Researcher: The target is a cytosolic fatty-acid binding protein from an arthropod, and the binder is a nanobody.

Target sequence: MSFVGKWKLTTQENFDDYMKAIGVGMANRMLAKAATPQVEYTVAGDNWTIVTTGLKDTTAKFKVGVEQDDETTDGRKVKTVYTLESPTKLVQKEKWDGKEATLIREVNGDELKVTITLDAVVCTRNYKRV

Starting nanobody: QVKLEESGGGLVQAGRSLRLSCAASEHLSNFDVLGWFRQAPGKERESVAVIRVGKDFTSYADSVKGRFTISRDNAKKTLYLQMNSLKPEDTAVYYCAAFKGFFSDDDSWGQGTQVTVSS

This is the structural model for those sequences.
């Protein structure tokens, strides 16, 4: 499974704009822009776990194709669903307060690209395999 | 709710230094984020320097990096901002703030202290 393992954030674009759009305050945006979190994927069939270690440590557990209630790192209460479009492409939709964000996670070898779209804001966060 | 009181502001010539203090009514370790912010006339409030408590991680605005230092004394429940090589553009009301959350700015703010840097 191409996603399985540990990844470290290397570069990002438009993350401040994305954080503003979801309501993250200025103090936390300053911290988050400077941080380089690590993420770890583990997969057992359709059951995925994503562990993030950084400014705030989180664990996301989900079953592919099943909509669930969740809380984001920033504290939003969302409904979210993950779809595995290919062995290397995972698409997440999350909805809250009449809004919808799409997070596309794509693996290419030792690179993981996360593209986040919310309305007109498009944010990219790039990770390398550790 | 925590009470925060800033002190140490004043009128100072460019190139000089000031040290701001923020006395808190409770232990600083009770918070996730501590910081100094400023608001110049006609401008929006901006982050100057912030600490992620517990992860011992700090971040600074580009405009103050290398000149300002945030620090704290947990025993005295006091947050500090050392401001060196002050410039006229540093003129603002400076606020300290303490947050119980990583992605919200709405917790507790001090009343502010005026810093005026003359040429």
């Amino acid at each position: 499974m191409s996603f399985v393992g540990k990844w470290k954030l290397t570069t990002q674009e438009n993350f401040d704009d994305y954080m503003k759009a979801i309501g993250v305050g200025m103090a936390n945006r300053m911290l988050a822009k400077a941080a380089t979190p690590q993420v770890e994927y583990t997969v057992a069939g359709d059951n995925w776990t994503i562990v993030t270690t950084g400014l705030k440590d989180t664990t996301a557990k989900f079953k592919v194709g099943v909509e669930q209630d969740d809380e984001t790192t920033d504290g939003r209460k969302v409904k979210t669903v993950y779809t595995l479009e290919s062995p290397t492409k995972l698409v997440q939709k999350e909805k809250w307060d009449g809004k919808e964000a799409t997070l596309i996670r794509e693996v290419n070898g030792d690179e993981l690209k996360v593209t986040i779209t919310l309305d007109a804001v498009v944010c990219t966060r790039n990770y390398k395999r550790v | 709710q925590v009470k925060l009181e800033e002190s140490g502001g004043g009128l100072v010539q460019a190139g000089r230094s000031l040290r701001l203090s923020c006395a808190a009514s409770e232990h600083l370790s009770n918070f996730d984020v501590l910081g100094w912010f400023r608001q110049a006339p006609g401008k929006e409030r901006e982050s100057v320097a912030v600490i992620r408590v517990g992860k011992d991680f700090t971040s600074y605005a580009d405009s103050v990096k290398g000149r300002f230092t945030i620090s704290r004394d947990n025993a005295k429940k006091t947050l500090y901002l050392q401001m060196n090589s002050l410039k006229p553009e540093d003129t603002a009301v400076y606020y300290c703030a303490a947050f119980k959350g990583f992605f919200s700015d709405d917790d507790s703010w001090g009343q502010g202290t005026q810093v005026t840097v003359s040429s």

What is the site like?

Modeller: It combines a largely nonpolar helical surface, including target A27, M30, L31 and A34, with loops carrying G54 to D57, T73 and D74. The structures and binding effects are all computed predictions, not measurements. Numbering is sequential along each chain and follows no antibody scheme. Each candidate is built on the reference, the best design so far, and compared with it.

Researcher: What do F102D and D105S in CDR3 do?

Modeller: They are predicted to be neutral. Binder F102 rests against target N28 and K56, while aspartate meets target D74 and forms a salt bridge with K56, perhaps compensating for the lost ring. Binder position 105 has no stable contact either way.

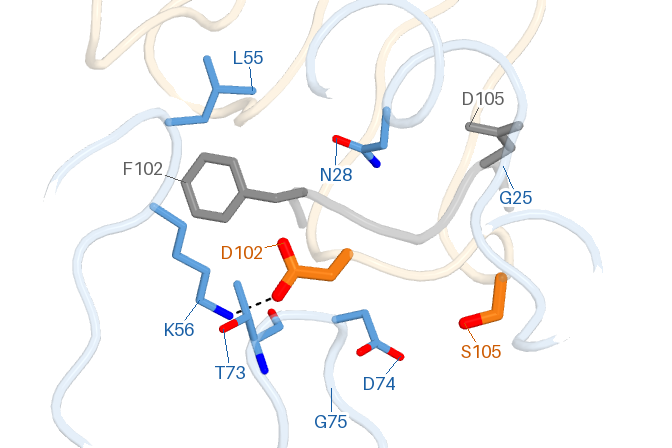
F102D and D105S near target N28, K56 and D74, with old side chains gray, new ones orange and target residues blue. Each close-up shows one of several predicted models, with close polar atoms joined by dashes; some don't hold up in repeat predictions, and the text doesn't count them.

Researcher: And F57L with S59R, in CDR2?

Modeller: That candidate scores far below the reference. Binder F57 covers target L31, A34 and L55, whereas leucine finds no lasting partner. Binder S59 touches target M30 and L31 and hydrogen-bonds to the M30 backbone; the much longer arginine only lies against target A34. Either loss could be responsible.

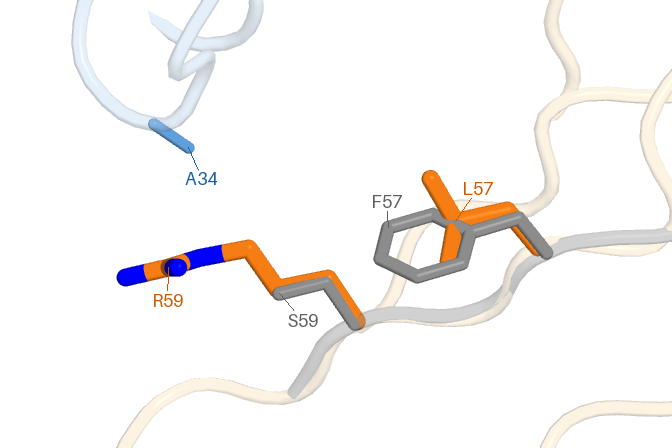
F57L and S59R near target A34, with the old binder overlaid on the new pose.

Researcher: How about F103Y and S104T in CDR3?

Modeller: They score level with the reference. Binder F103 sits against target V24 and D74. Tyrosine instead touches target G23 and G75 and hydrogen-bonds to D74 and the I22 backbone, apparently an even trade. Binder T104 grazes target G25, where serine had no firm contact.

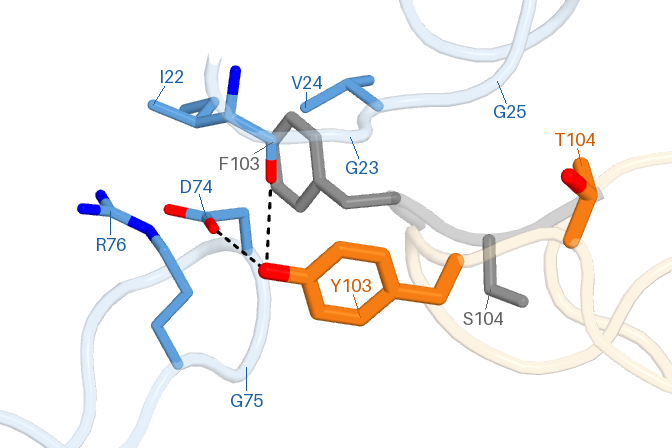
F103Y and S104T beside target I22 to G25, D74 and G75.

Researcher: What if S104T comes with K55F in CDR2?

Modeller: The pair is predicted to weaken binding. Binder K55 forms a salt bridge with target D57 and a hydrogen bond to the G54 backbone. A phenyl ring can do neither, and it only brushes target G54 and L55. Binder T104 hardly reaches target N28, so losing the lysine is the likelier cause.

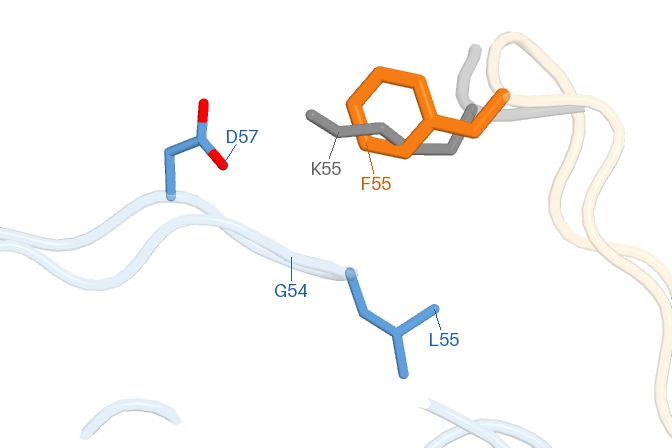
K55F beside target G54, L55 and D57.

Researcher: What about F31I in CDR1 with F57Y in CDR2?

Modeller: These edits are predicted to strengthen binding, and the candidate becomes the reference. The pose shifts, and the ring at binder position 57 leaves target L31 and A34 to lie on G54 and L55. Now carrying a hydroxyl, it hydrogen-bonds to the target T36 backbone. Binder V33 gains target L55, and framework F37 and R45 settle on target M30. Binder position 31 has no persistent contact before or after, so the contacts point to the tyrosine, though its effect is not isolated.

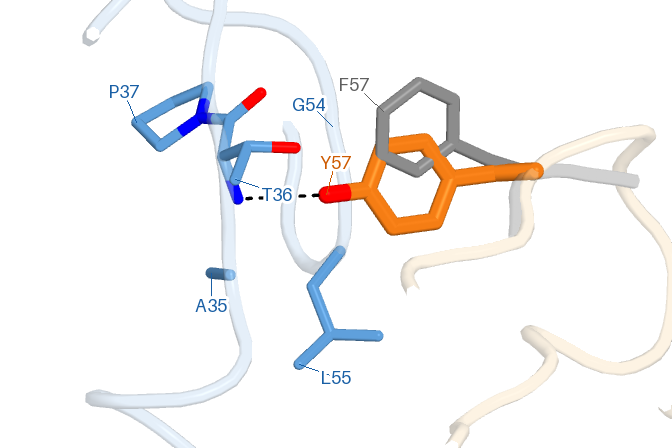
F57Y near target T36, G54 and L55, with the old binder overlaid on the new pose.

Researcher: How does Y57E fare with F103Y?

Modeller: The pair is predicted to diminish binding sharply. Glutamate only skims target G54, giving up the tyrosine's packing and its bond to target T36. Binder Y103 keeps the phenylalanine's contacts with target V24, N28, T73 and D74. The probable problem is a charged side chain replacing a ring beside nonpolar target L55.

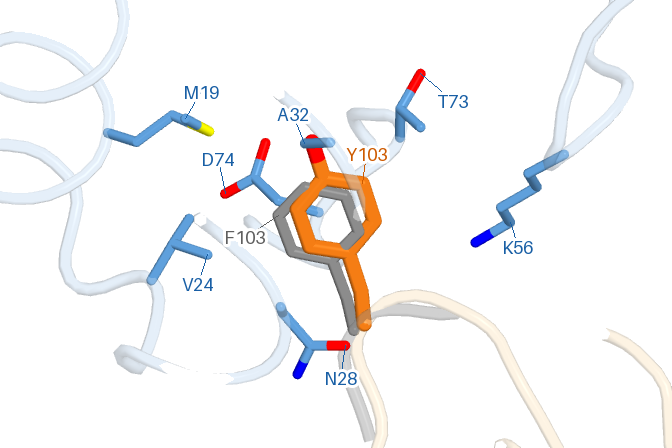
F103Y among target V24, N28, T73 and D74.

Researcher: And F103G with D107F, both in CDR3?

Modeller: The predicted effect is neutral. Glycine loses the ring's contacts with target V24, T73 and D74 but keeps the backbone hydrogen bond to N28. Binder residue 107 touches target A27 in either form. The ring at 103 may be dispensable, or the new phenylalanine may offset its loss.

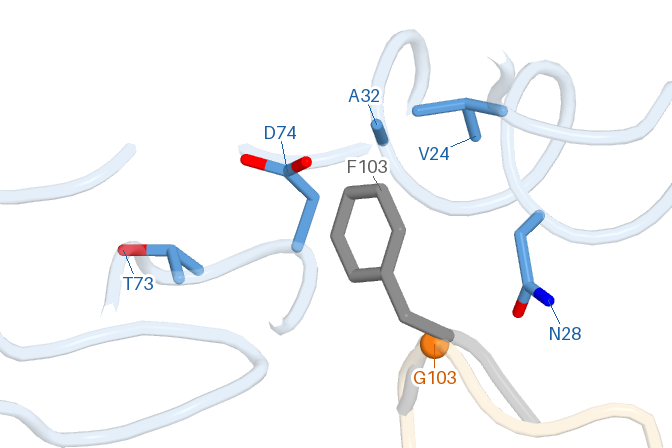
F103G among target V24, N28, T73 and D74.

Researcher: What happens with Y57F and S104Y?

Modeller: The candidate scores below the reference. Binder F57 still lies on target G54 and L55 but lacks the hydroxyl and the bond to T36. Binder Y104 keeps serine's backbone bond to target N28 and adds contacts with L31, L55 and K56. The pose shifts too, so the cost could come from the missing hydroxyl or the added bulk.

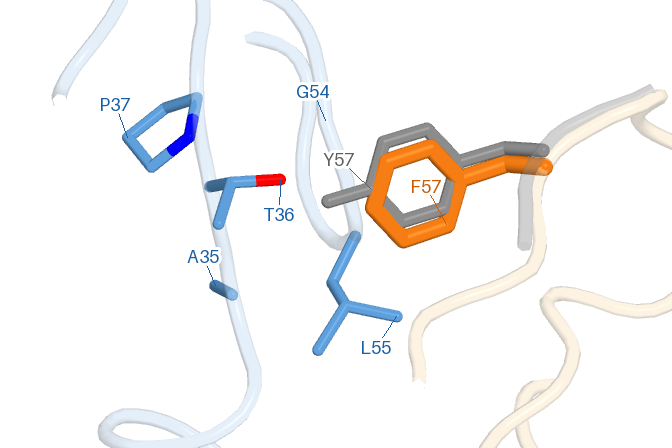
Y57F near target T36, G54 and L55.

Researcher: What about Y57Q with F99I in CDR3?

Modeller: They are predicted to be strongly deleterious. In a shifted pose, glutamine keeps none of the tyrosine's contacts. Binder F99 spans target A27 and L31, while the smaller isoleucine reaches only A27. Both edits remove a broad ring from the interface, which plausibly explains the drop.

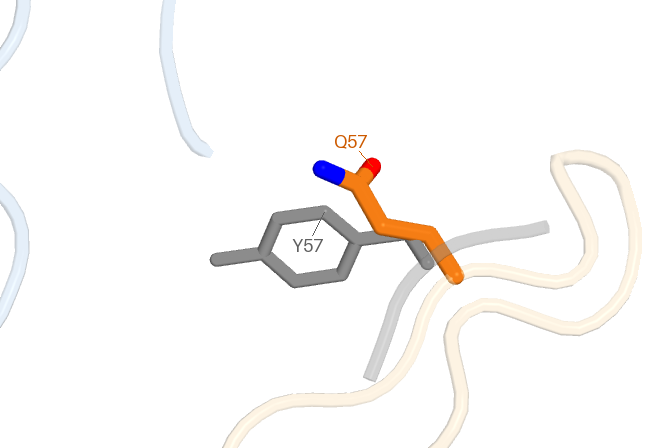
Y57Q, with the old binder overlaid on the new pose and no target residue near enough to draw.

Researcher: How do V33F in CDR1 and R52N in CDR2 do?

Modeller: They are predicted to boost binding, and both pass into a new reference. Binder F33 meets target L31 and L55 as valine does, perhaps filling the space more fully. Asparagine trades arginine's packing on target L55 and salt bridge with D57 for a hydrogen bond to the L55 backbone. Binder K55 now also presses against target D57, and binder F103 reaches target M19. Neither edit can be credited alone. Binder Y57 loses its bond to target T36, so that bond appears optional.

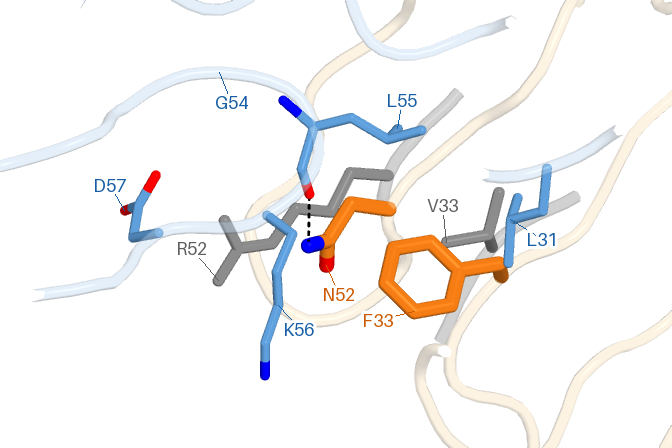
V33F and R52N near target L31, L55 and D57.

Researcher: What comes of F33M with K55S?

Modeller: That candidate scores far below the reference. Methionine retains the ring's partners, target L31 and L55, but the short, uncharged serine loses lysine's hold on target G54 and D57. As with K55F, this suggests the lysine matters, although flexible methionine may also fit less well.

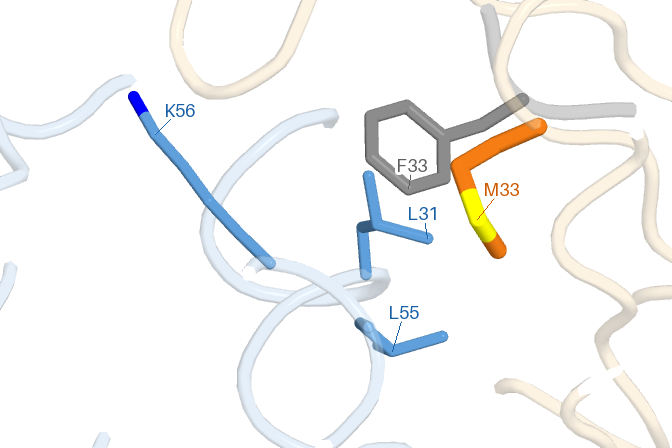
F33M beside target L31, L55 and K56.

Researcher: And S104T with D105G?

Modeller: Predicted binding is essentially unchanged. The backbone hydrogen bond to target N28 passes from binder position 104 to 105, and binder F102 adds its own. Main-chain bonds need no particular side chain, which may explain the tolerance.

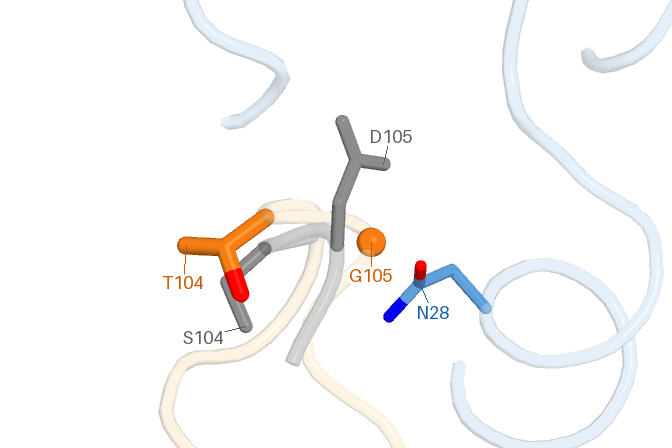
S104T and D105G beside target N28.

Researcher: What if D105G is paired with D32E in CDR1?

Modeller: The pair scores about the same as the reference, which stays. Binder D32 has no regular partner, while the longer glutamate forms a salt bridge with target K56. Binder G105 again bonds to target N28 through its backbone. The contacts don't explain why these additions bring no gain.

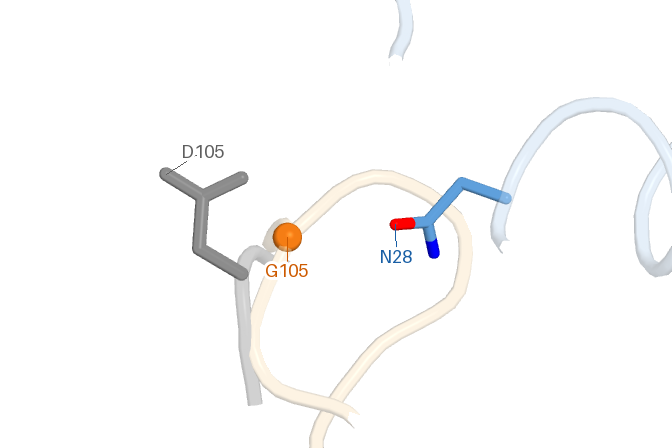
D105G beside target N28.

Researcher: What do F99W and F102E in CDR3 do?

Modeller: They are predicted to weaken binding greatly. Binder F102 nestles among target L31, A32, K56 and T73, whereas glutamate only grazes target N28 and D74. Binder W99 keeps the phenylalanine's contacts with target A27 and L31 and adds a hydrogen bond to N28, but the pose shifts. Since the candidate with F102D was neutral, a negative charge alone is an unlikely explanation. The ring at 102 may matter more now that it has more partners, or the larger tryptophan may displace the binder.

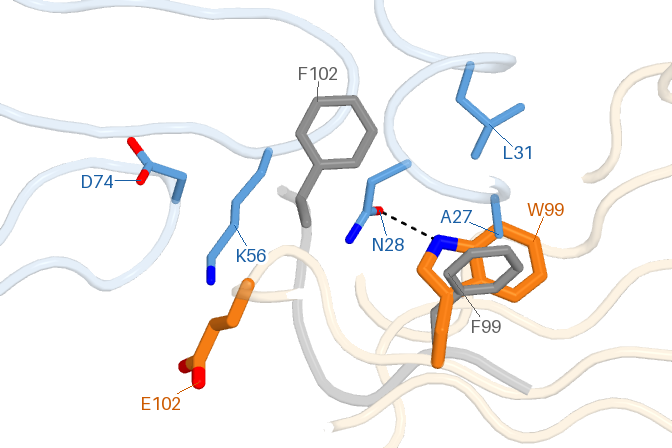
F99W and F102E near target A27, N28, L31, K56 and D74, with the old binder overlaid on the new pose.

Researcher: How about V53T in CDR2 with S104T?

Modeller: Together they are predicted to be neutral. Binder position 53 makes no lasting contact in either form, and T104 keeps the backbone bond to target N28. Binder Y57 regains hydrogen bonding to target T36, another sign that this bond is not decisive.

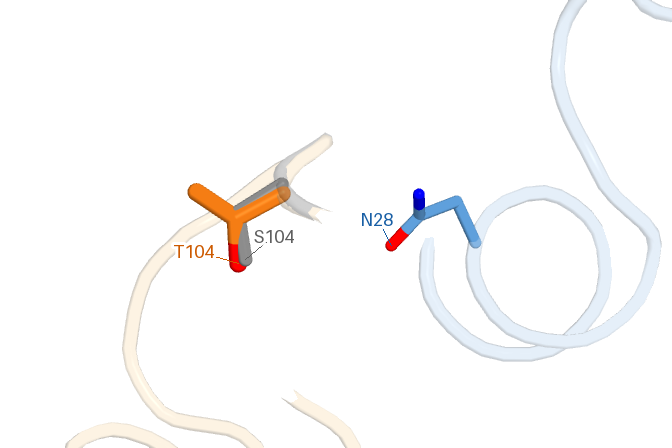
S104T beside target N28.

Researcher: And Y57H with F99L?

Modeller: The candidate scores far below the reference. Before the edits, binder Y57 lies on target G54 and L55, and binder F99 covers target A27 and L31. Afterwards the binder cannot be placed reliably, so there are no new contacts to interpret. Shrinking both side chains may leave too little surface to seat it, as with Y57Q and F99I.

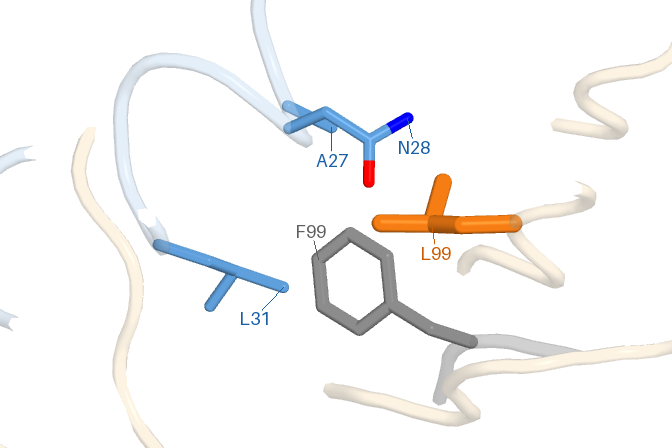
F99L near target A27, N28 and L31.

Researcher: Which design comes out best overall?

Modeller: The one carrying F31I, V33F, R52N and F57Y. It scores far above the starting nanobody, and its interface is predicted with confidence.

Final nanobody: QVKLEESGGGLVQAGRSLRLSCAASEHLSNIDFLGWFRQAPGKERESVAVINVGKDYTSYADSVKGRFTISRDNAKKTLYLQMNSLKPEDTAVYYCAAFKGFFSDDDSWGQGTQVTVSS

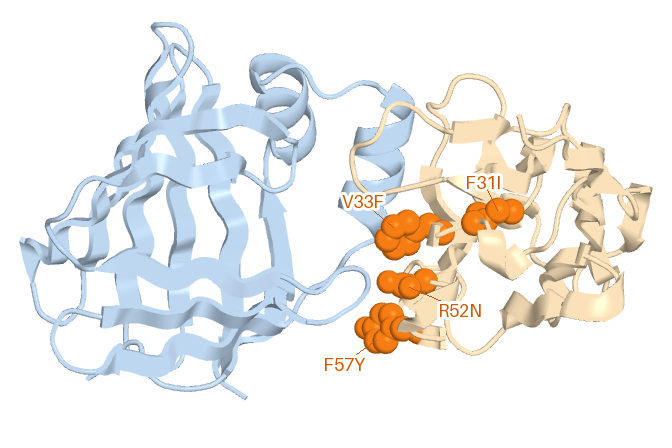
The whole final complex, with the target pale blue, the binder pale orange and the side chains that differ from the start as orange spheres.

Researcher: So what does this target want from a binder?

Modeller: The predictions favor aromatic rings over its nonpolar surface: binder F33 on target L31 and L55, binder Y57 on target G54 and L55, binder F99 on target A27 and L31 and, in the final pose, binder F102 between target L31 and K56. Along the target's loop, they favor a positive lysine at binder 55 to pair with target D57 and, alongside binder F33, an asparagine at 52 bonding to the target L55 backbone. Since the edits came in pairs, these individual roles are inferences.

Binder positions 32, 53 and 103 to 105 are more forgiving, though 104 is best kept small, and extra polar contacts there bring no predicted gain. The changes to avoid are removing the lysine at 55, putting a smaller or charged side chain at 57, and exchanging F99 together with another interface ring.